The target was a sensor histidine kinase from Flavobacteriales, possibly just one domain of the protein.

Target sequence: GAETQINPHFIFNSLNNIYSLVYQKSENALPAIEELSRLLRYSTKDLGEERIALEKEIGYIESLMALEKLRIKNPELLVMEKKILHPNLSISPMIIVPFVENAFKHGDFRNKGFDMRISDEDKVLHFYLLNSKKEKMKDPVSGIGIDNVRKRLEILYPQKYTLNIKDSEKEFVVDLKINLRDENH

The site was mostly helical. It offered hydrophobic side chains such as Phe12, Leu15, Tyr19, Val22, Leu30 and Leu40, alongside the charged Glu34 and Arg41. The binder, a 70-residue minibinder, faced it mainly with five β-strands.

Starting binder: MRVRIRRITREEAEERIERGDIQRSAEAERGRRVVRLFHLRDDDGEISPLIMMDDGPDEPPEVFEVSDDD

All structures and outcomes here came from computational prediction, with nothing measured in the lab. Each candidate carried substitutions in the binder and was compared with the baseline, the best design up to that point.

## Candidate 1

With Ile22→Val/Arg30→Glu, predicted binding deteriorated relative to the baseline. Both positions lay in strand 2, where Arg30 had rested against target Leu30 and Ile22 had made no lasting contact. Glutamate shortens the side chain and reverses its charge, but the complex could not be modelled reliably, so the cause stayed open. The pair was dropped.

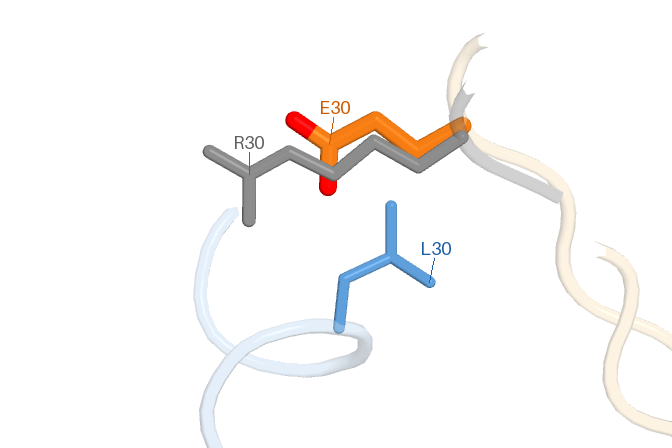
Arg30→Glu beside target Leu30, with the old side chain gray, the new one orange and target residues blue. Dashes in these pictures mark polar contacts in a single prediction; the text follows the consensus of the predictions, so the two can differ.

## Candidate 2

The computed verdict on Arg6→Gly was essentially unchanged binding. This strand 1 arginine had no consistent partner, and glycine only grazed target Thr44. Binder Arg4 lost its packing against target Glu3, and binder Ser25 its backbone hydrogen bond to target Tyr23, apparently at little cost. The baseline stayed.

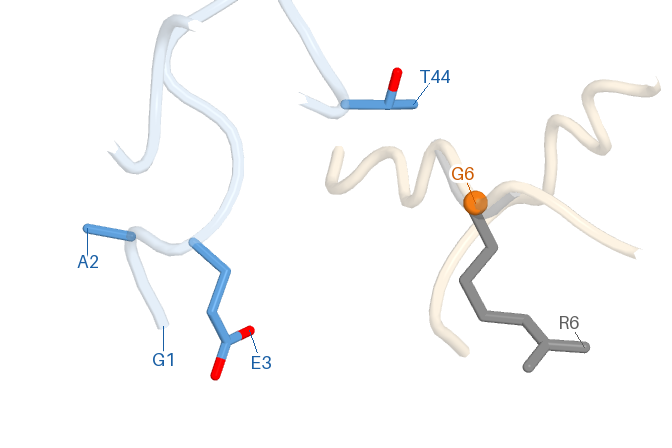
Arg6→Gly with target Gly1, Ala2, Glu3 and Thr44.

## Candidate 3

Arg7→Thr/Val66→Ile was predicted to enhance affinity greatly. In strand 1, threonine gave up arginine's hydrogen bond to target Thr44 but still packed against it. In strand 5, the larger isoleucine extended valine's faint contact with target Ile11 and Phe12 to Leu15 and Leu40. Binder Ala28 and Val35 also gained target Leu30, though some packing was lost elsewhere.

Both new residues are β-branched and suit strands, which may have helped, but their contributions could not be separated. This became the baseline.

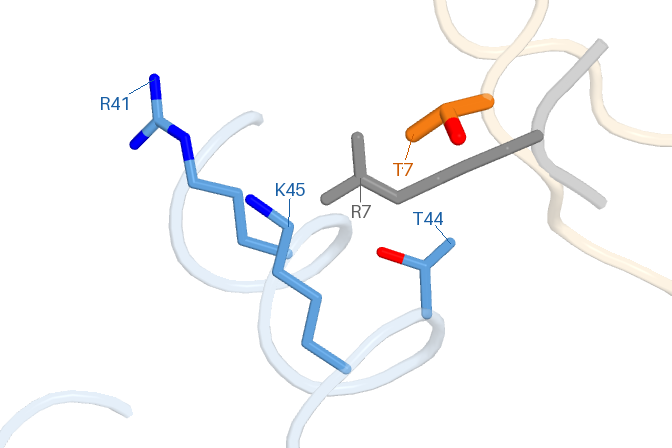
Arg7→Thr with target Arg41, Thr44 and Lys45.

## Candidate 4

Much weaker binding was computed for Leu37→Phe. The strand 3 leucine had packed against target Tyr19 and held it through a backbone hydrogen bond. Phenylalanine instead lay against target Ile18, Ile33 and Leu36, and binder His39 also lost its backbone bond to that tyrosine. The ring probably disturbed the strand's fit, showing that new hydrophobic contacts need not repay lost polar ones. It was not kept.

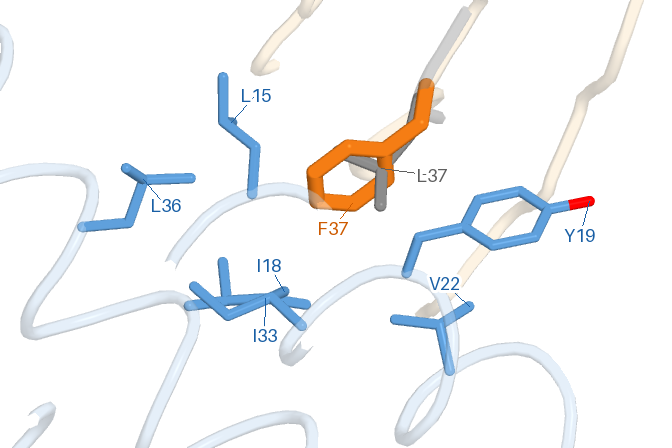
Leu37→Phe among target Leu15, Ile18, Tyr19, Val22, Ile33 and Leu36.

## Candidate 5

For Glu27→Lys/Glu62→Tyr, modelled binding fell sharply. Position 27, in strand 2, only brushed target Val22 with either side chain. In strand 5, tyrosine packed on target Leu40 and Thr44 but gave up glutamate's salt bridge to Arg41. Losing that charge pair was the likelier cause, although this candidate alone could not establish it. The baseline stood.

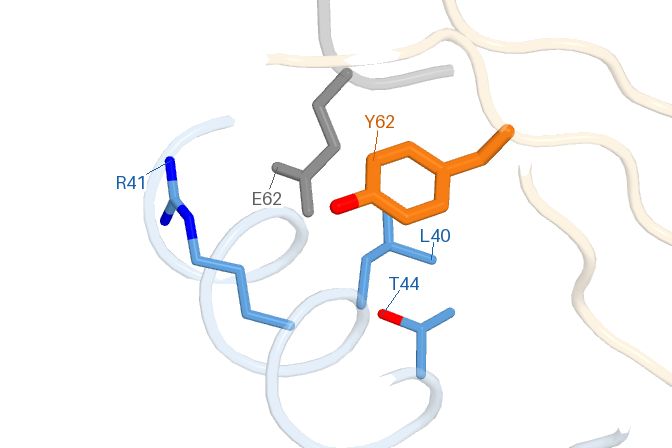
Glu62→Tyr with target Leu40, Arg41 and Thr44, the old binder laid onto the new pose.

## Candidate 6

The prediction for Met1→Trp/Arg24→Phe was greatly reduced binding. The terminal methionine had covered target Pro8 and Phe12, while Arg24 in strand 2 had hydrogen-bonded to target Asn16 and lain against Tyr19. Phenylalanine cannot make that bond, and tryptophan is bulkier than methionine, but no dependable pose emerged to test either explanation. Neither was retained.

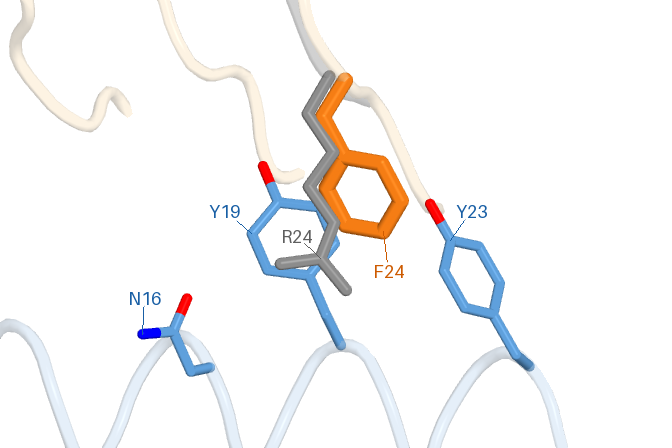
Arg24→Phe with target Asn16, Tyr19 and Tyr23, the variant laid onto the earlier design's pose.

## Candidate 7

Compared with the baseline, Val3→Ile/Met52→Ile was expected to enhance affinity. In strand 1, Ile3 kept valine's backbone hydrogen bond to target Gln5 and its packing on Pro8, and also reached target Phe12. Position 52, in strand 4, had no steady target contact before or after. Fuller coverage of the aromatic ring was a plausible explanation, though an indirect effect of Ile52 remained possible. Both were carried forward.

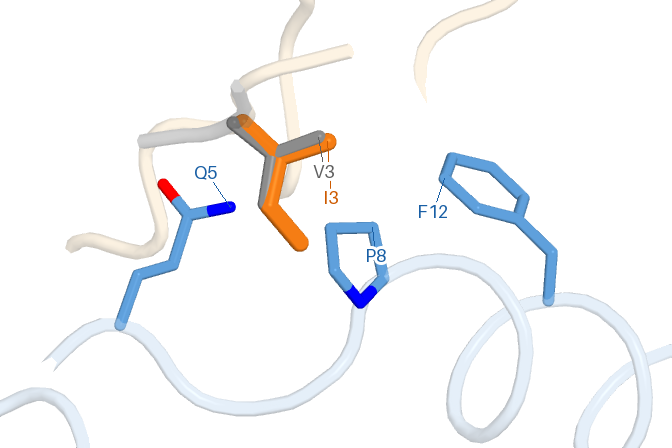
Val3→Ile with target Gln5, Pro8 and Phe12.

## Candidate 8

Glu62→Gly gave far weaker computed binding. It removed the side chain that had packed against target Arg41 and paired with its charge, and the binder could no longer be placed with confidence. This single substitution showed that the position mattered. Glycine may also have loosened strand 5, but the missing carboxylate was common to both this and the tyrosine variant. Glutamate stayed.

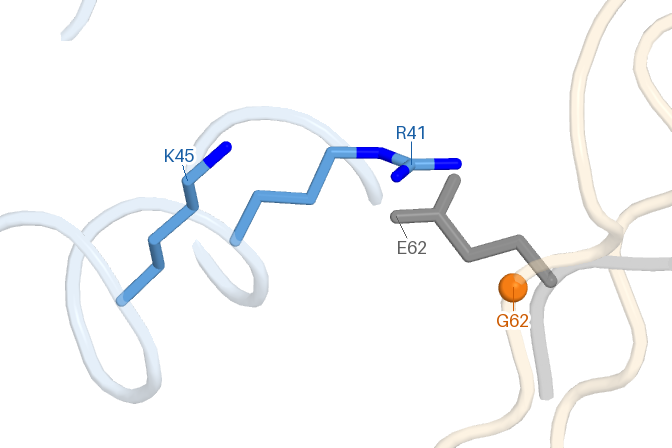
Glu62→Gly with target Arg41 and Lys45.

## Candidate 9

Predicted binding deteriorated markedly with Ala28→Met/Phe64→Leu. In strand 2, methionine kept alanine's contacts with target Val22 and Leu30 and added Ala29 and Ile33. In strand 5, leucine retained only target Leu40, whereas phenylalanine had also spanned Arg41 and Thr44. Binder Ile3 lost its backbone bond to target Gln5 too. Crowding at one position or lost coverage at the other could have been responsible, and both were discarded.

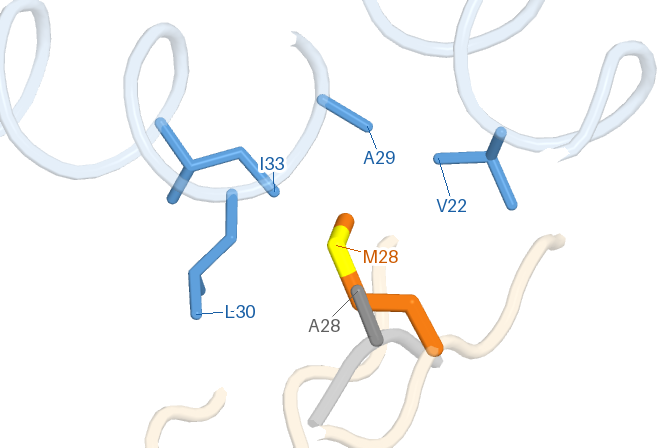
Ala28→Met with target Val22, Ala29, Leu30 and Ile33.

## Candidate 10

The modelled verdict on Arg10→Glu/Arg16→Lys was little change in binding. Both positions sat in the binder's helix and made no sustained target contact in either form, which probably explained why even a charge reversal was tolerated. The baseline was unchanged.

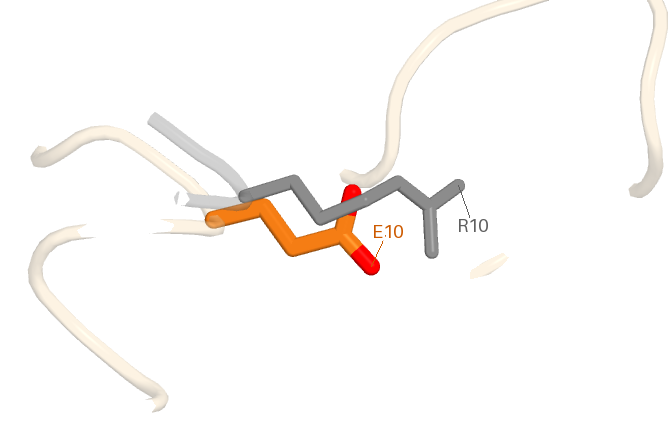
Arg10→Glu, with no target residue close enough to draw.

## Candidate 11

Phe38→Tyr was predicted to preserve affinity. This strand 3 residue hydrogen-bonded to target Tyr19 through its backbone, and tyrosine did the same. A main-chain interaction can be indifferent to an extra hydroxyl on the ring. Phenylalanine remained in the baseline.

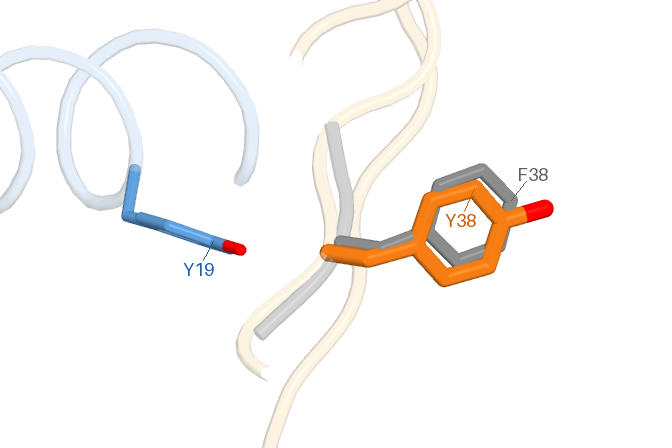
Phe38→Tyr with target Tyr19.

## Candidate 12

Computed binding was practically unaltered by Asp68→Glu. The substitution lengthened an acidic side chain in strand 5 without giving it a stable partner on the target. Binder His39 gained packing on target Leu15, to no evident benefit, and the baseline was retained.

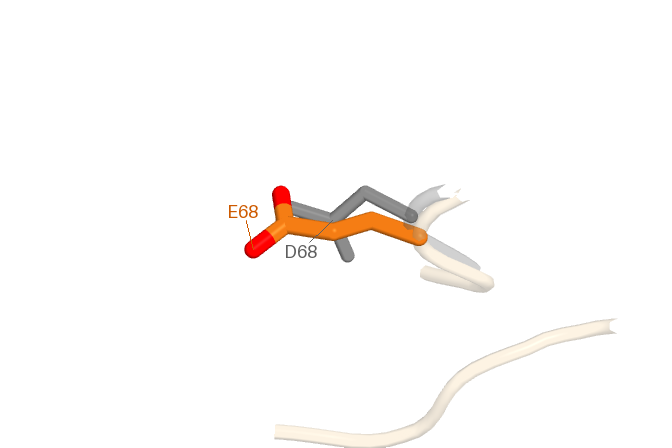
Asp68→Glu, with no target residue near enough to show.

## Candidate 13

With Arg2→Tyr/Ser25→Lys, predicted binding dropped steeply. In the terminal loop, tyrosine packed on target Gln5, which arginine had only skimmed. In strand 2, Lys25 made a backbone hydrogen bond to target Tyr23, where serine had just grazed Tyr19. However, binder Ile3 lost its bond to target Gln5, and binder Ile5 its packing on target Ile6. These trades did not clearly explain so large a decline. The pair was set aside.

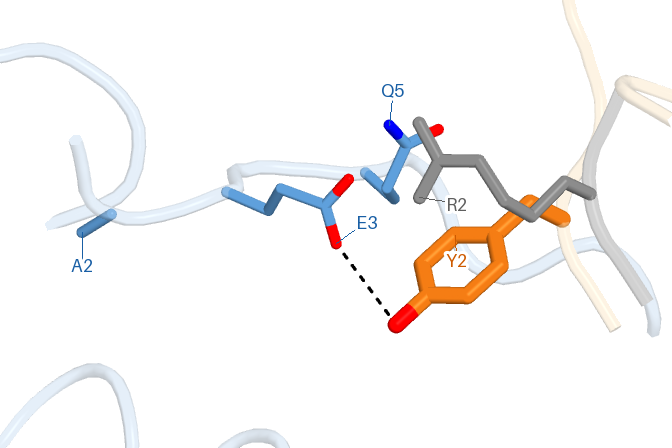
Arg2→Tyr with target Ala2, Glu3 and Gln5.

## Candidate 14

The computed verdict on Glu29→Phe/Glu62→Met was much reduced binding. Glu29, in strand 2, had been only marginally in contact with target Leu30, while Glu62 had supplied the salt bridge to target Arg41. Methionine has a similar reach but no charge. The result fitted the earlier replacements at position 62, though the pose was uncertain and Phe29 may have contributed. Both glutamates stayed.

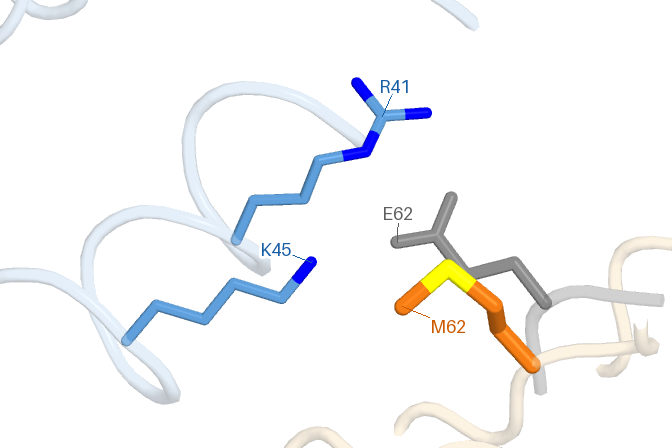
Glu62→Met with target Arg41 and Lys45, the variant laid onto the earlier design's pose.

## Candidate 15

Ser25→Tyr/Leu37→Ile was expected to reduce affinity substantially. Tyr25, like serine, scarcely met target Tyr19. Ile37 kept leucine's packing on that tyrosine and added target Leu15, but binder Phe38 lost its backbone bond to target Tyr19, and binder Val35 lost target Leu30. As with phenylalanine, a different shape at position 37 may have shifted strand 3, although Tyr25 could not be ruled out. Neither was adopted.

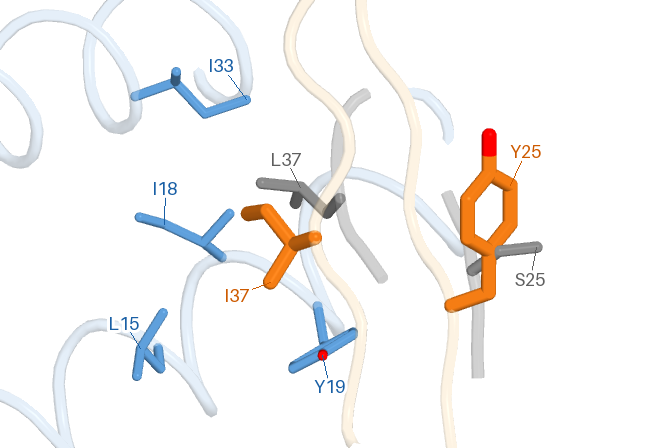
Ser25→Tyr/Leu37→Ile with target Leu15, Ile18, Tyr19 and Ile33.

## Candidate 16

About the same binding was computed for Arg2→Thr. Threonine packed on target Gln5, and binder Ile5 lost target Ile6, as in the Tyr2 candidate. Those shared changes were therefore unlikely to explain that earlier decline by themselves, and arginine appeared dispensable here. The baseline did not move.

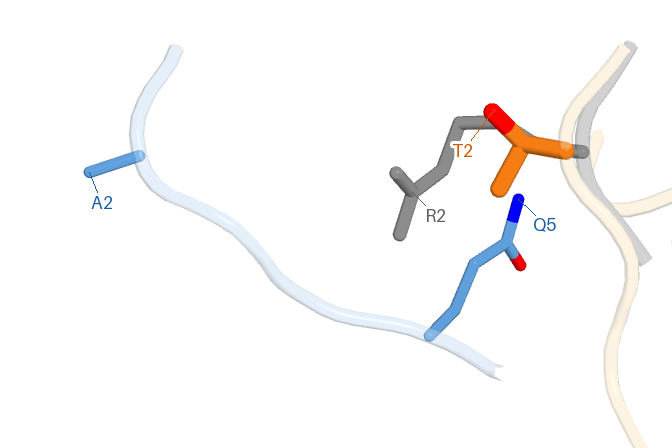
Arg2→Thr with target Ala2 and Gln5.

## Candidate 17

For Pro49→Asn, predicted binding improved. In strand 4, proline had packed on target Phe12 and Leu15, whereas asparagine kept only Leu15, and binder His39 stopped packing on target Tyr19. The contacts did not explain the gain. One possibility was that restoring the backbone NH, which proline lacks, suited the strand. This became the baseline.

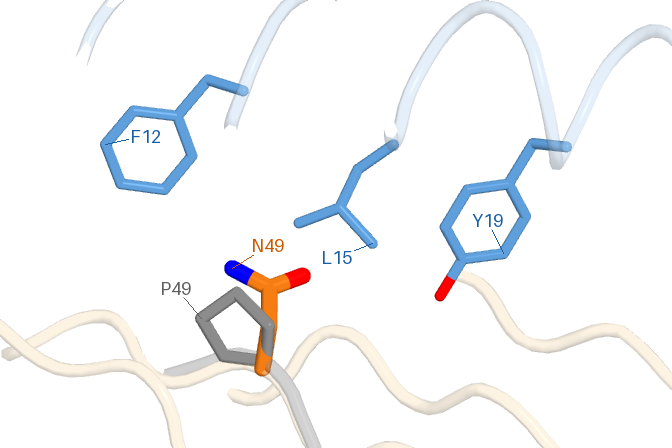
Pro49→Asn with target Phe12, Leu15 and Tyr19.

## Candidate 18

The prediction for Arg24→Trp/Met53→Gln was much poorer binding. In strand 4, glutamine replaced methionine's packing on target Ser37 with hydrogen bonds to Ser37 and Arg41. Tryptophan still lay against target Tyr19 but lost arginine's bond to Asn16, while binder Ser25, Ala26 and Ala28 lost contacts with target Tyr23, Tyr19 and Val22, respectively. Loosening along strand 2 may have outweighed the new bonds, though neither substitution was tested alone. The baseline stood.

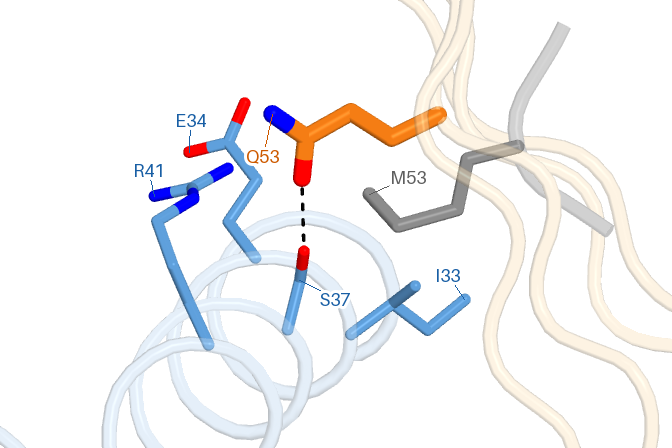
Met53→Gln with target Ile33, Glu34, Ser37 and Arg41.

## The resulting design

Candidate 17 was the best overall, carrying Val3→Ile/Arg7→Thr/Pro49→Asn/Met52→Ile/Val66→Ile. It was predicted to bind far better than the starting design, with a confidently modelled interface.

Final binder: MRIRIRTITREEAEERIERGDIQRSAEAERGRRVVRLFHLRDDDGEISNLIIMDDGPDEPPEVFEISDDD

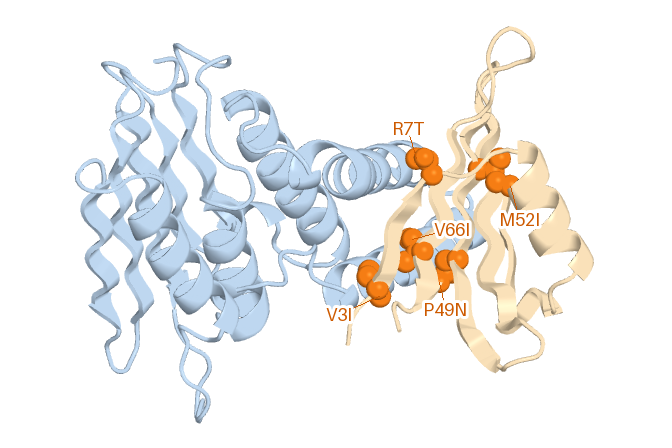
The whole final complex, with the target pale blue, the binder pale orange and the side chains that differ from the start as orange spheres.

## What this target wanted

The predictions favored well-fitted hydrophobic side chains across the target's helices. Binder Met1 and Ile3 covered target Pro8 and Phe12, while binder Ile5, Phe64 and Ile66 gathered around target Leu40. Binder Ala26, Ala28 and Val35 lined the patch from target Tyr19 to Ile33. Modest enlargement from valine to isoleucine at binder positions 3 and 66 accompanied gains, each within a pair, as did threonine at 7 and isoleucine at 52. Asparagine was preferred to proline at 49 on its own.

The clearest preferences were for binder Glu62 opposite target Arg41, and for binder Leu37 against target Tyr19, beside the backbone bonds from binder Phe38 and His39. Binder Arg24, bonded to target Asn16, also looked worth keeping, as did the salt bridge from binder Arg33 to target Glu34, which was never tested.

The predictions argued against removing the acid at binder position 62 or placing phenylalanine at 37. On evidence from pairs only, they also discouraged aromatics at 24, larger residues at 25 and 28, and a smaller one at 64. Extra contacts were a poor guide when existing hydrogen bonds or charge pairs were lost in making them.